# Redesigning a minibinder for enterobactin synthase component D

The target is enterobactin synthase component D from a Deltaproteobacteria bacterium.

Target sequence: MAGLGLKKEIKGVGIDLESFSRSVDFKIRRHVCVDSELEWLESLPTKQANRALRIIFSAKESIFKCIYPGTKTYLTFKDAAVSVNETEKNFKFIIFKSFPGIIQQGFPHGGRYSEMDKMLLTSVYI

Starting binder sequence: FEDEMFEAVEDFFKKFGKPISFNAYFDENGEFVVEIFGDLTPEQRKAAEEIAERFREIFKKYFLQ

Predicted complex (target, then binder):
Amino acid sequence: MAGLGLKKEIKGVGIDLESFSRSVDFKIRRHVCVDSELEWLESLPTKQANRALRIIFSAKESIFKCIYPGTKTYLTFKDAAVSVNETEKNFKFIIFKSFPGIIQQGFPHGGRYSEMDKMLLTSVYI
Amino acid sequence: FEDEMFEAVEDFFKKFGKPISFNAYFDENGEFVVEIFGDLTPEQRKAAEEIAERFREIFKKYFLQ
């Protein structure tokens, strides 16, 4: 499967690997999630909500790694909003700040995730 | 691209029974960097570094050709 269109215009890549082996402290959702994400977590049973929080966390780590070299700015978790599609195992995201030449506020981008035994891998490129 | 990277991570987990942690990104010079984290034995770290080299090769394959 070749990604020919991607070869010419990749401006950043971020990849993050997380482990599910221990329970995550669900209280961190207050630091990680924006309102739309919290609403999603609240709609889920407890175990699914913990899993969803891990996906959001890892996605945001990949987003930050993807854009940090070009922006030289450490974003907070509140600077991004992530929308997960569990059927396709991907996500969409927006950033609430603009960085000319890299990413514009509110413009939708995509990423993917994969779960394997007690591990979660997320990837983002722009 | 992502499929090949996910396969390499799965192979490590199957072989050693534990996950690895890593970051991959462009550095300030535009070079593709892979950083590996965790308490790994020398054998596990060597295998993880081989995965990092494979990531760099996959990146060149998809983004420089």

All structures and binding outcomes here are predictions, with no experiment behind them.

## 1. Position 2

Does changing E to L at position 2 of the binder improve binding, or is it a liability? Neither; it is predicted to be neutral. In the first helix, E2 rests against target R112 and Y125 and forms a salt bridge with R112. Leucine cannot pair charges, but the variant has no reliable pose to show what happens instead. The starting design stays.

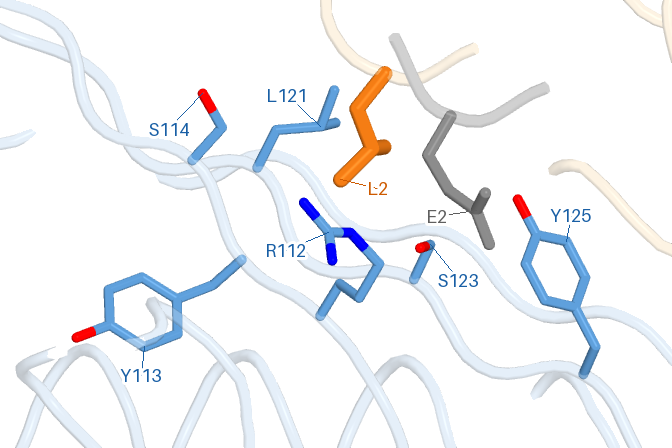
E to L at position 2, with the old side chain gray, the new one orange, and target residues including R112 and Y125 blue. The close-ups each come from a single predicted structure, whose polar contacts are dashed; the text follows the consensus of the predictions, so the two can differ.

## 2. Positions 5 and 26

Imagine changing M to L at position 5 and F to R at position 26. How would affinity compare? Predicted affinity is far higher, making this the best design so far.

L5 keeps methionine's contact with target I15. R26 only grazes target I10, whereas F26 lay against I10, G12 and V13. The binder shifts: its F6 gains target T122 and S123, while its F22 leaves target I15 and L17. The new seating may explain the gain, though neither substitution can be credited alone.

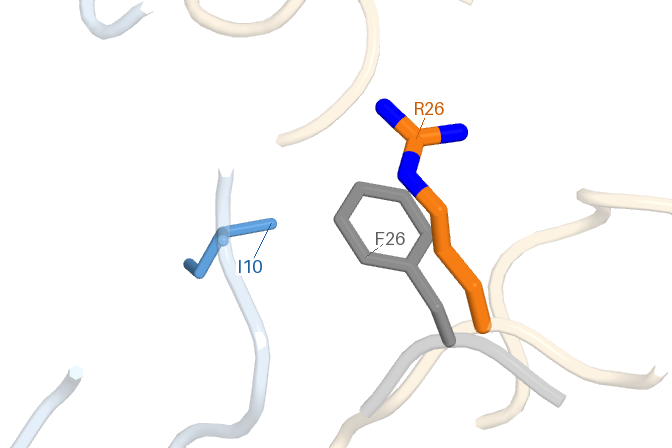
F to R at position 26 beside target I10, with the old binder laid onto the new pose.

## 3. Positions 10, 11 and 59

Is binding diminished by E to R at position 10, D to E at position 11 and F to L at position 59? No; predicted binding is enhanced, and all three are carried forward.

Position 10 still touches target M116 and M119, position 11 still has no lasting contact, and position 59 loosens its hold on target V13. Binder N23 gains a hydrogen bond to the backbone of target K65. That may help, but the substituted residues' own contacts do not explain the gain.

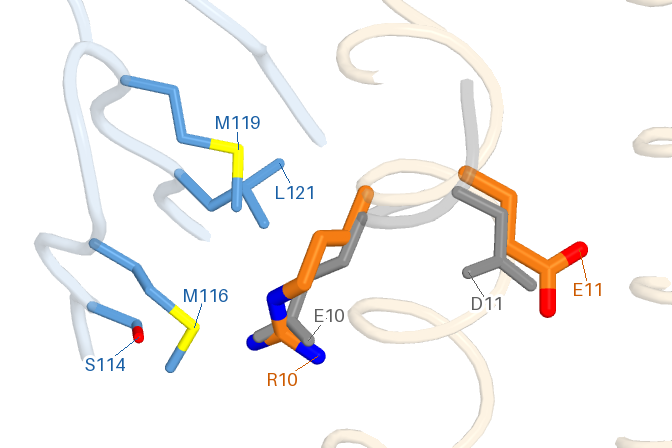
E to R at position 10 and D to E at position 11, with target S114, M116, M119 and L121.

## 4. Positions 6, 9 and 61

Do F to M at position 6, V to I at position 9 and K to E at position 61 help or hurt? They are a large predicted liability and are dropped.

F6 covers target S114, L121, T122 and S123, while M6 meets M116 and L121. I9 trades target L121 for M119, and E61 brushes target K7. The shifted binder gains backbone hydrogen bonds, but its N-terminal end loses target I10, R112 and Y125. Losing the flat ring is a plausible cause, though it is not isolated.

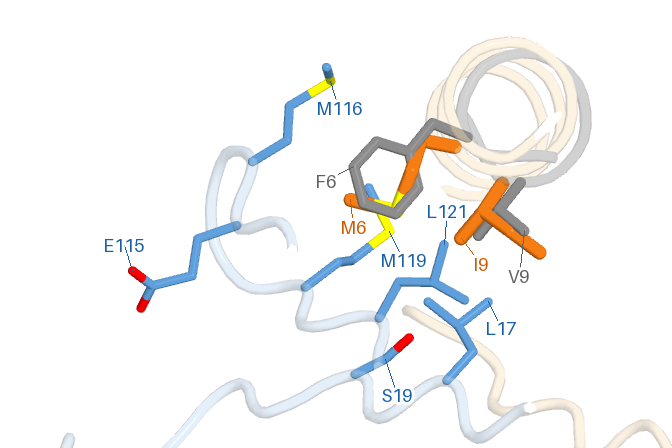
F to M at position 6 and V to I at position 9 near target L17, M116, M119 and L121, with the old binder laid onto the new pose.

## 5. Position 17

Picture the best design so far with only G to E at position 17. How would affinity compare? Predicted affinity is roughly unchanged, and G17 stays. Neither residue in this loop holds on to the target. Binder N23 loses its hydrogen bond to target K65, suggesting that this bond matters little.

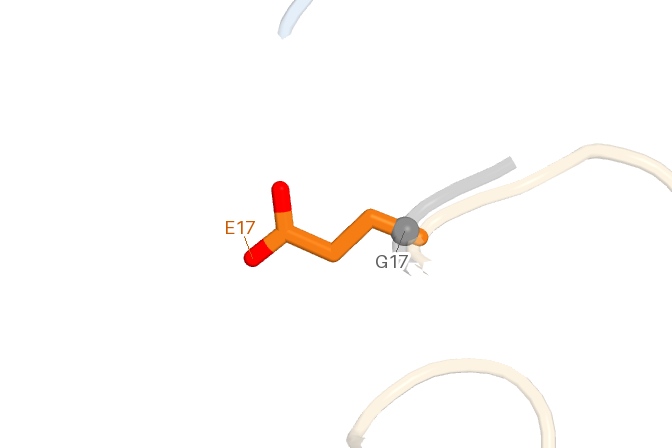
G to E at position 17, with no target residue close enough to draw.

## 6. Position 19

Is binding diminished by P to L at position 19? Yes, predicted binding falls, so P19 stays.

Proline only skims target L17 and E18, whereas leucine settles against both, plus S19 and M119. But the binder moves, and its D3 loses a salt bridge with target R112 as its F1 and E2 change partners. A closer fit in the loop apparently disturbs the fit elsewhere.

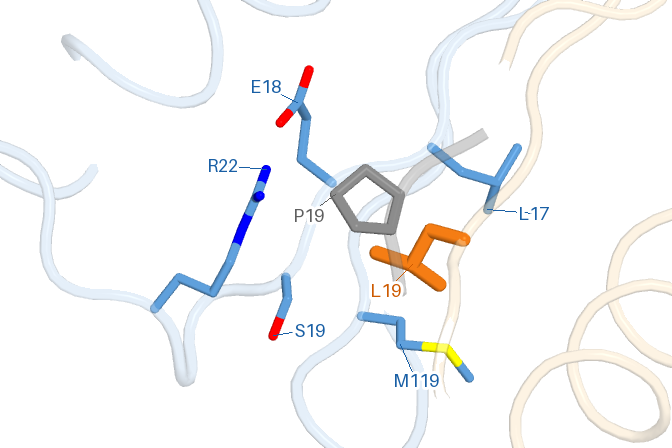
P to L at position 19, with target L17, E18, S19 and M119.

## 7. Positions 6 and 62

Do F to Y at position 6 and Y to M at position 62 improve binding, or are they a liability? They are a severe predicted liability, and neither is kept.

Position 62 has no steady contact either way. Y6 keeps target S114 and L121 but exchanges T122 and S123 for M116. In the shifted pose, binder R10 gains a salt bridge with target D117 while binder D3 loses its own with target R112. The added hydroxyl may be hard to accommodate, although position 62 could also affect the fold.

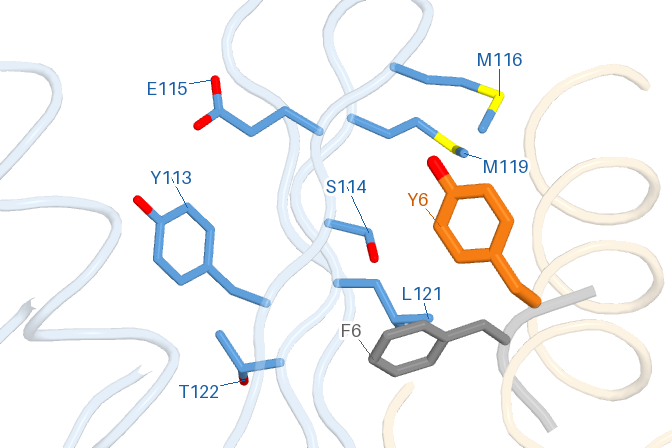
F to Y at position 6, with target S114, M116, L121 and T122.

## 8. Positions 5, 13 and 32

Suppose the binder takes L to M at position 5, F to M at position 13 and F to Y at position 32. How would affinity compare? Computed affinity is comparable, and the substitutions are not adopted.

M5 still meets target I15. M13 keeps target L17 and M119 but loses S19 and K118, and Y32 draws back from target I10. New hydrogen bonds from binder K60 and L64 to target K7 and K8 may compensate. The tolerated return of M5 hints that R26 mattered more in step 2.

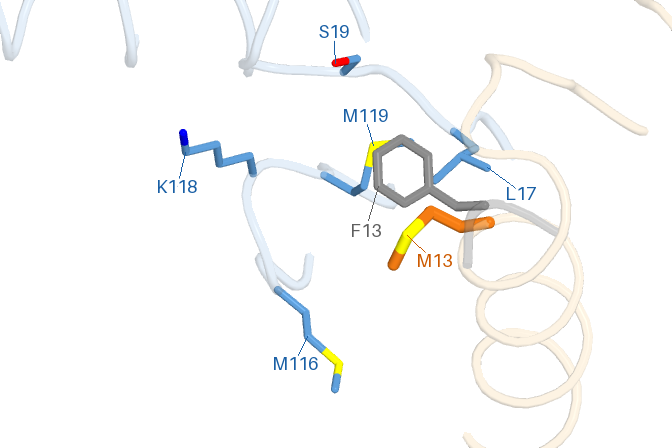
F to M at position 13, with target L17, S19, K118 and M119.

## 9. Position 24

Is binding diminished by A to I at position 24? No; it is predicted to be enhanced, and this becomes the best design so far.

Both residues touch target V13 and pair with it backbone to backbone. Isoleucine's branched side chain favors strands and offers more nonpolar surface, so it probably steadies this pairing. Nearby, binder R26 gains a hydrogen bond to the backbone of target I10.

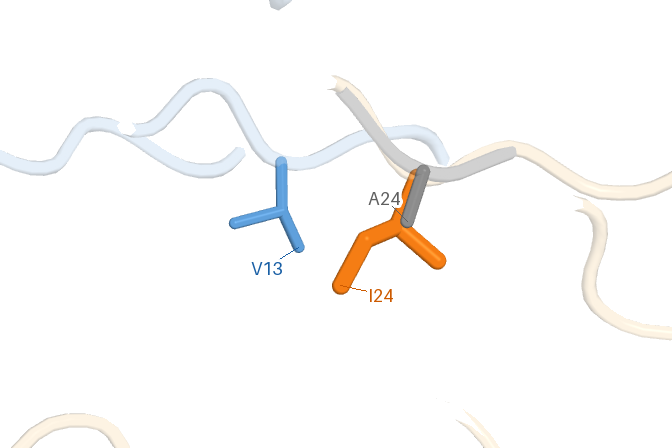
A to I at position 24, beside target V13.

## 10. Position 17

With I24 in place, does G to E at position 17 help or hurt? It is a predicted liability, and G17 remains.

Neither residue makes lasting contact, yet the variant adopts a different pose. Glycine may permit a loop shape that this version needs, but the contacts offer no explanation. The same substitution was neutral in step 5, so its effect seems to depend on the surrounding design.

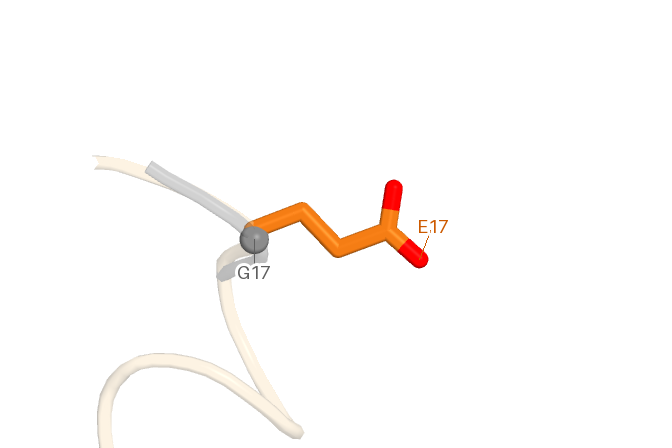
G to E at position 17, with the old binder laid onto the new pose and no target residue near enough to draw.

## 11. Positions 5 and 21

Imagine L to F at position 5 together with S to Y at position 21. Where would affinity stand? Predicted affinity is far lower, and both are discarded.

L5 sits against target I15, while S21 hydrogen-bonds to target D16 and touches K65. Aromatic rings could crowd either site, but the variant cannot be placed with confidence, so the cause remains uncertain.

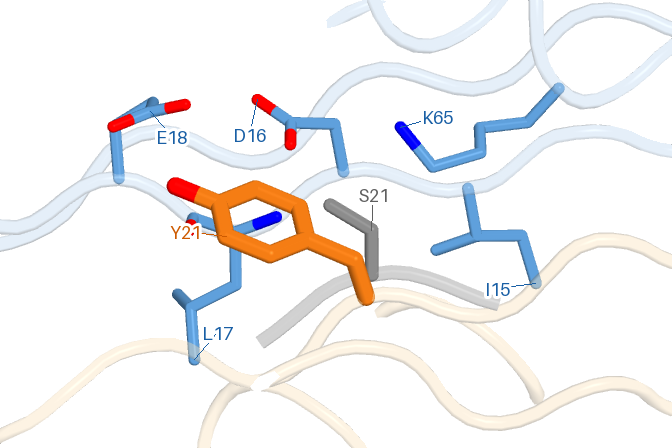
S to Y at position 21 near target D16 and K65, with the variant laid onto the earlier design's pose.

## 12. Position 23

Is binding diminished by N to M at position 23? No, predicted binding is about the same, and N23 stays. Asparagine touches target K65, and the longer methionine also reaches Y68 and P69. Binder R10 adds a hydrogen bond to target S114. A broader interface need not be a better one.

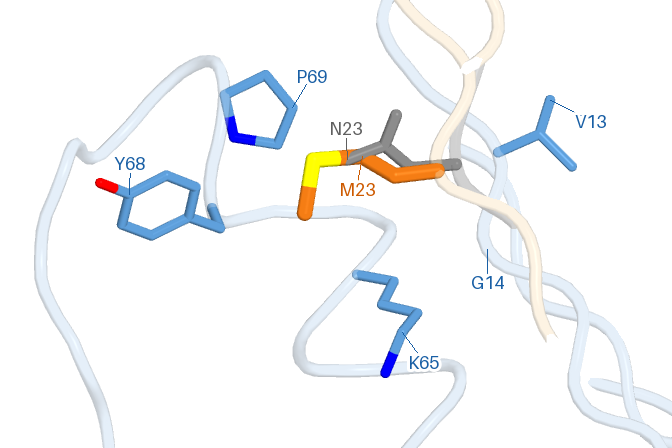
N to M at position 23, with target K65, Y68 and P69.

## 13. Positions 1, 10 and 64

Are F to I at position 1, R to V at position 10 and L to R at position 64 an improvement or a liability? They sharply weaken predicted binding and are dropped.

F1 lies against target I10 and Y125, R10 lies along target M116 and M119, and L64 grazes target K8. The variant has no dependable pose. Valine is short and a poor helix former, and isoleucine lacks F1's broad ring, so several causes are possible.

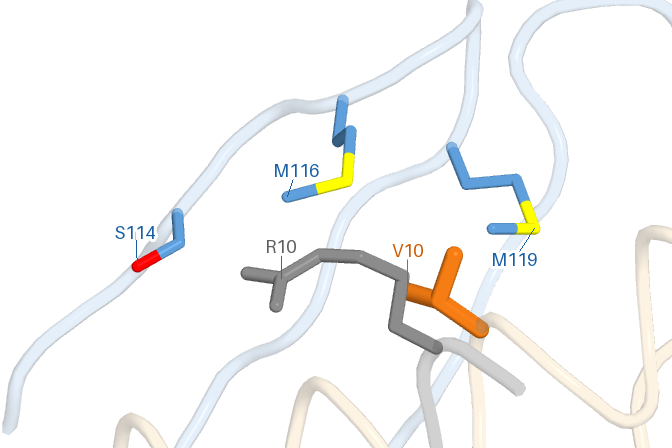
R to V at position 10, with target S114, M116 and M119.

## 14. Positions 2 and 23

Consider a version with E to M at position 2 and N to M at position 23. How would affinity compare? Modelled affinity is roughly unchanged, and neither is kept.

M2 touches target R112 and S123, giving up glutamate's hydrogen bond to S123 and contact with Y125. M23 again reaches target Y68 and P69. Binder R10 and S21 gain hydrogen bonds to target S114 and K65, without evident net benefit.

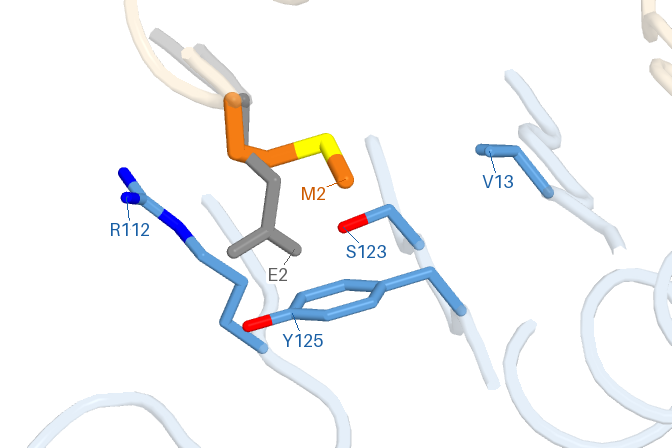
E to M at position 2, with target V13, R112, S123 and Y125.

## 15. Position 2

Is binding diminished by E to M at position 2 alone? No, it is predicted to hold level, and E2 stays. Methionine loses the hydrogen bond to target S123 but nestles against R112, S123 and Y125. Nonpolar contact seems able to stand in for glutamate's polar interaction.

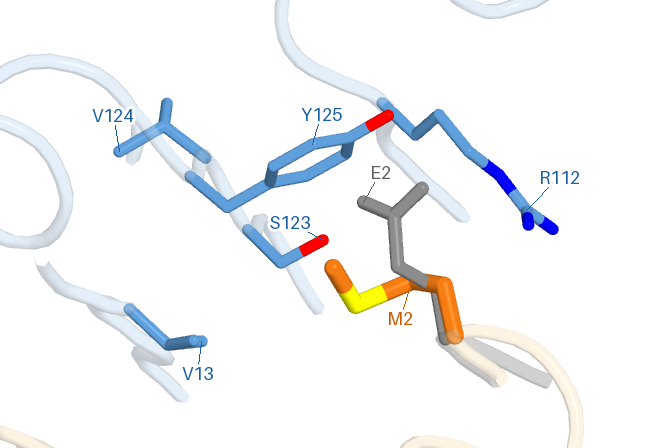
E to M at position 2, with target R112, S123, V124 and Y125.

## 16. Positions 10 and 22

Do R to M at position 10 and F to M at position 22 help or hurt? They are a large predicted liability and are not retained.

M10 only brushes target M116 and M119, where R10 made firm contact. F22's backbone hydrogen bond with target I15 gives way to glancing contacts with D16 and L17. The binder shifts, and its D3 loses the salt bridge to target R112. The F22 ring may support the binder's strand, but the two substitutions cannot be separated here.

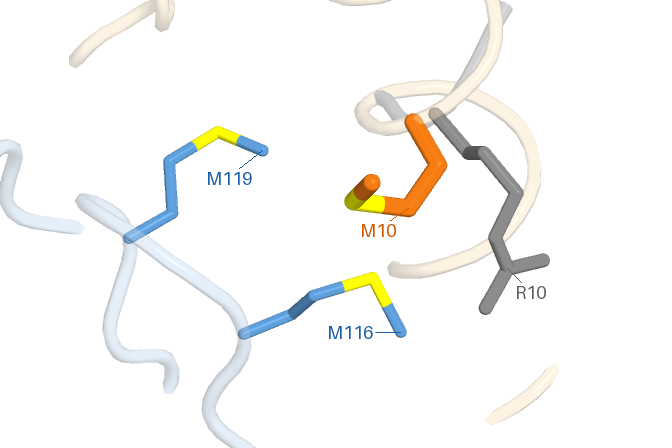
R to M at position 10 near target M116 and M119, with the old binder laid onto the new pose.

## 17. Positions 2, 20 and 25

Imagine E to L at position 2, I to N at position 20 and Y to F at position 25. How would affinity compare? Predicted affinity is far lower, and none is carried forward.

E2 meets target R112, S123 and Y125, I20 touches target L17 and pairs with its backbone, and Y25 rests on target P69. No trustworthy pose emerges for the variant. Since L2 was neutral in step 1, albeit in another design, a likelier suspect is polar asparagine replacing a hydrophobic strand residue.

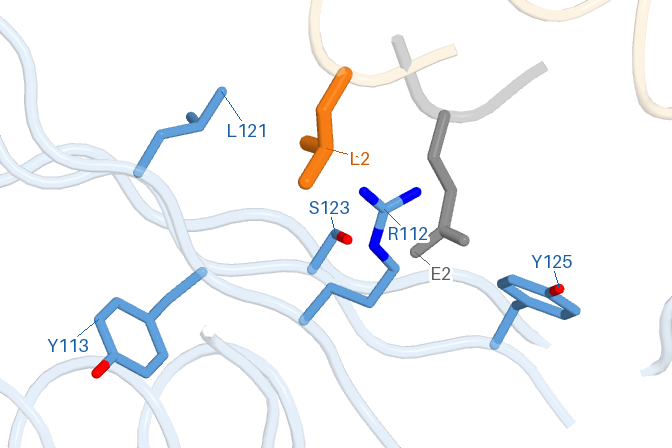
E to L at position 2, with target R112, S123 and Y125.

## 18. Position 10

Is binding diminished by R to E at position 10? No, predicted binding is essentially unchanged, and R10 stays.

Glutamate keeps target M116 and M119 and adds L121, while binder F6 gains target Y113. Charge seems unimportant here, perhaps because either side chain can lay its carbon stem along the methionines. This also cautions against crediting R10 for step 3.

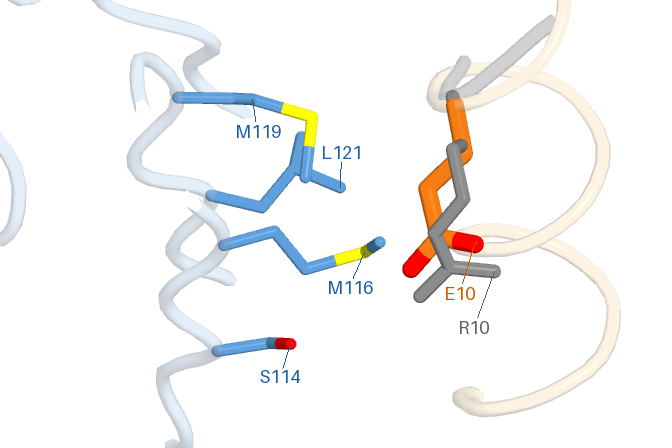
R to E at position 10, with target S114, M116, M119 and L121.

## 19. Positions 12, 23 and 65

Do F to W at position 12, N to M at position 23 and Q to N at position 65 improve binding, or are they a liability? Neither; they are predicted to be neutral and are not kept.

Either ring at position 12 only skims target L17, and position 65 stays without a steady partner. M23 once more adds target Y68 and P69 to no clear advantage.

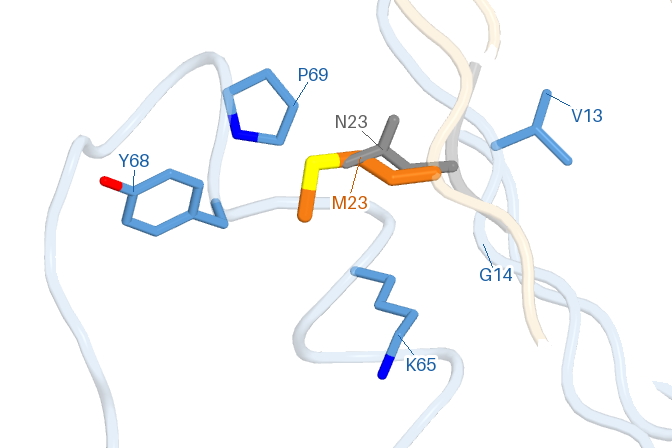
N to M at position 23, with target V13, K65, Y68 and P69.

## What this target wants

The best design overall comes from step 9 and is predicted to bind far better than the start, with a confidently modelled interface. It carries L5 and R26 from step 2, R10, E11 and L59 from step 3, and I24.

Final binder sequence: FEDELFEAVREFFKKFGKPISFNIYRDENGEFVVEIFGDLTPEQRKAAEEIAERFREILKKYFLQ

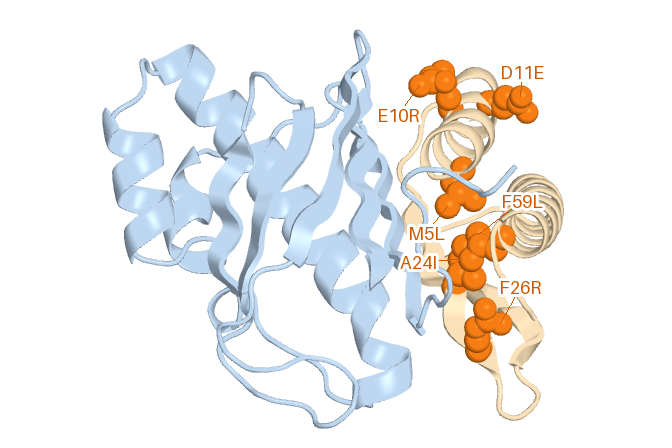
The whole final complex, with the target pale blue, the binder pale orange and side chains that differ from the start as orange spheres.

The predictions favor a binder strand whose positions 20, 22 and 24 pair with the backbone of target L17, I15 and V13. Hydrophobic strand formers suit these positions, and I24 is the only substitution that helps when tried alone. Alongside them, the binder's small S21 hydrogen-bonds to target D16, and its R26 to the backbone of target I10.

They also favor a helix with a nonpolar face: L5 against target I15, F6 across target S114 and L121 to S123, and V9 and F13 against target L17. At the binder's N-terminal end, F1 meets target I10 and acidic D3 pairs with target R112. Binder position 2 accepts E or M, position 10 accepts R or E, and position 23 accepts N or M.

The predictions argue for keeping the binder's G17 and P19. They also discourage replacing its F6 or F22, enlarging positions 5 and 21, putting valine at 10 or making position 20 polar, though these warnings come from combined substitutions. Above all, they favor keeping helix and strand seated together over adding local contacts.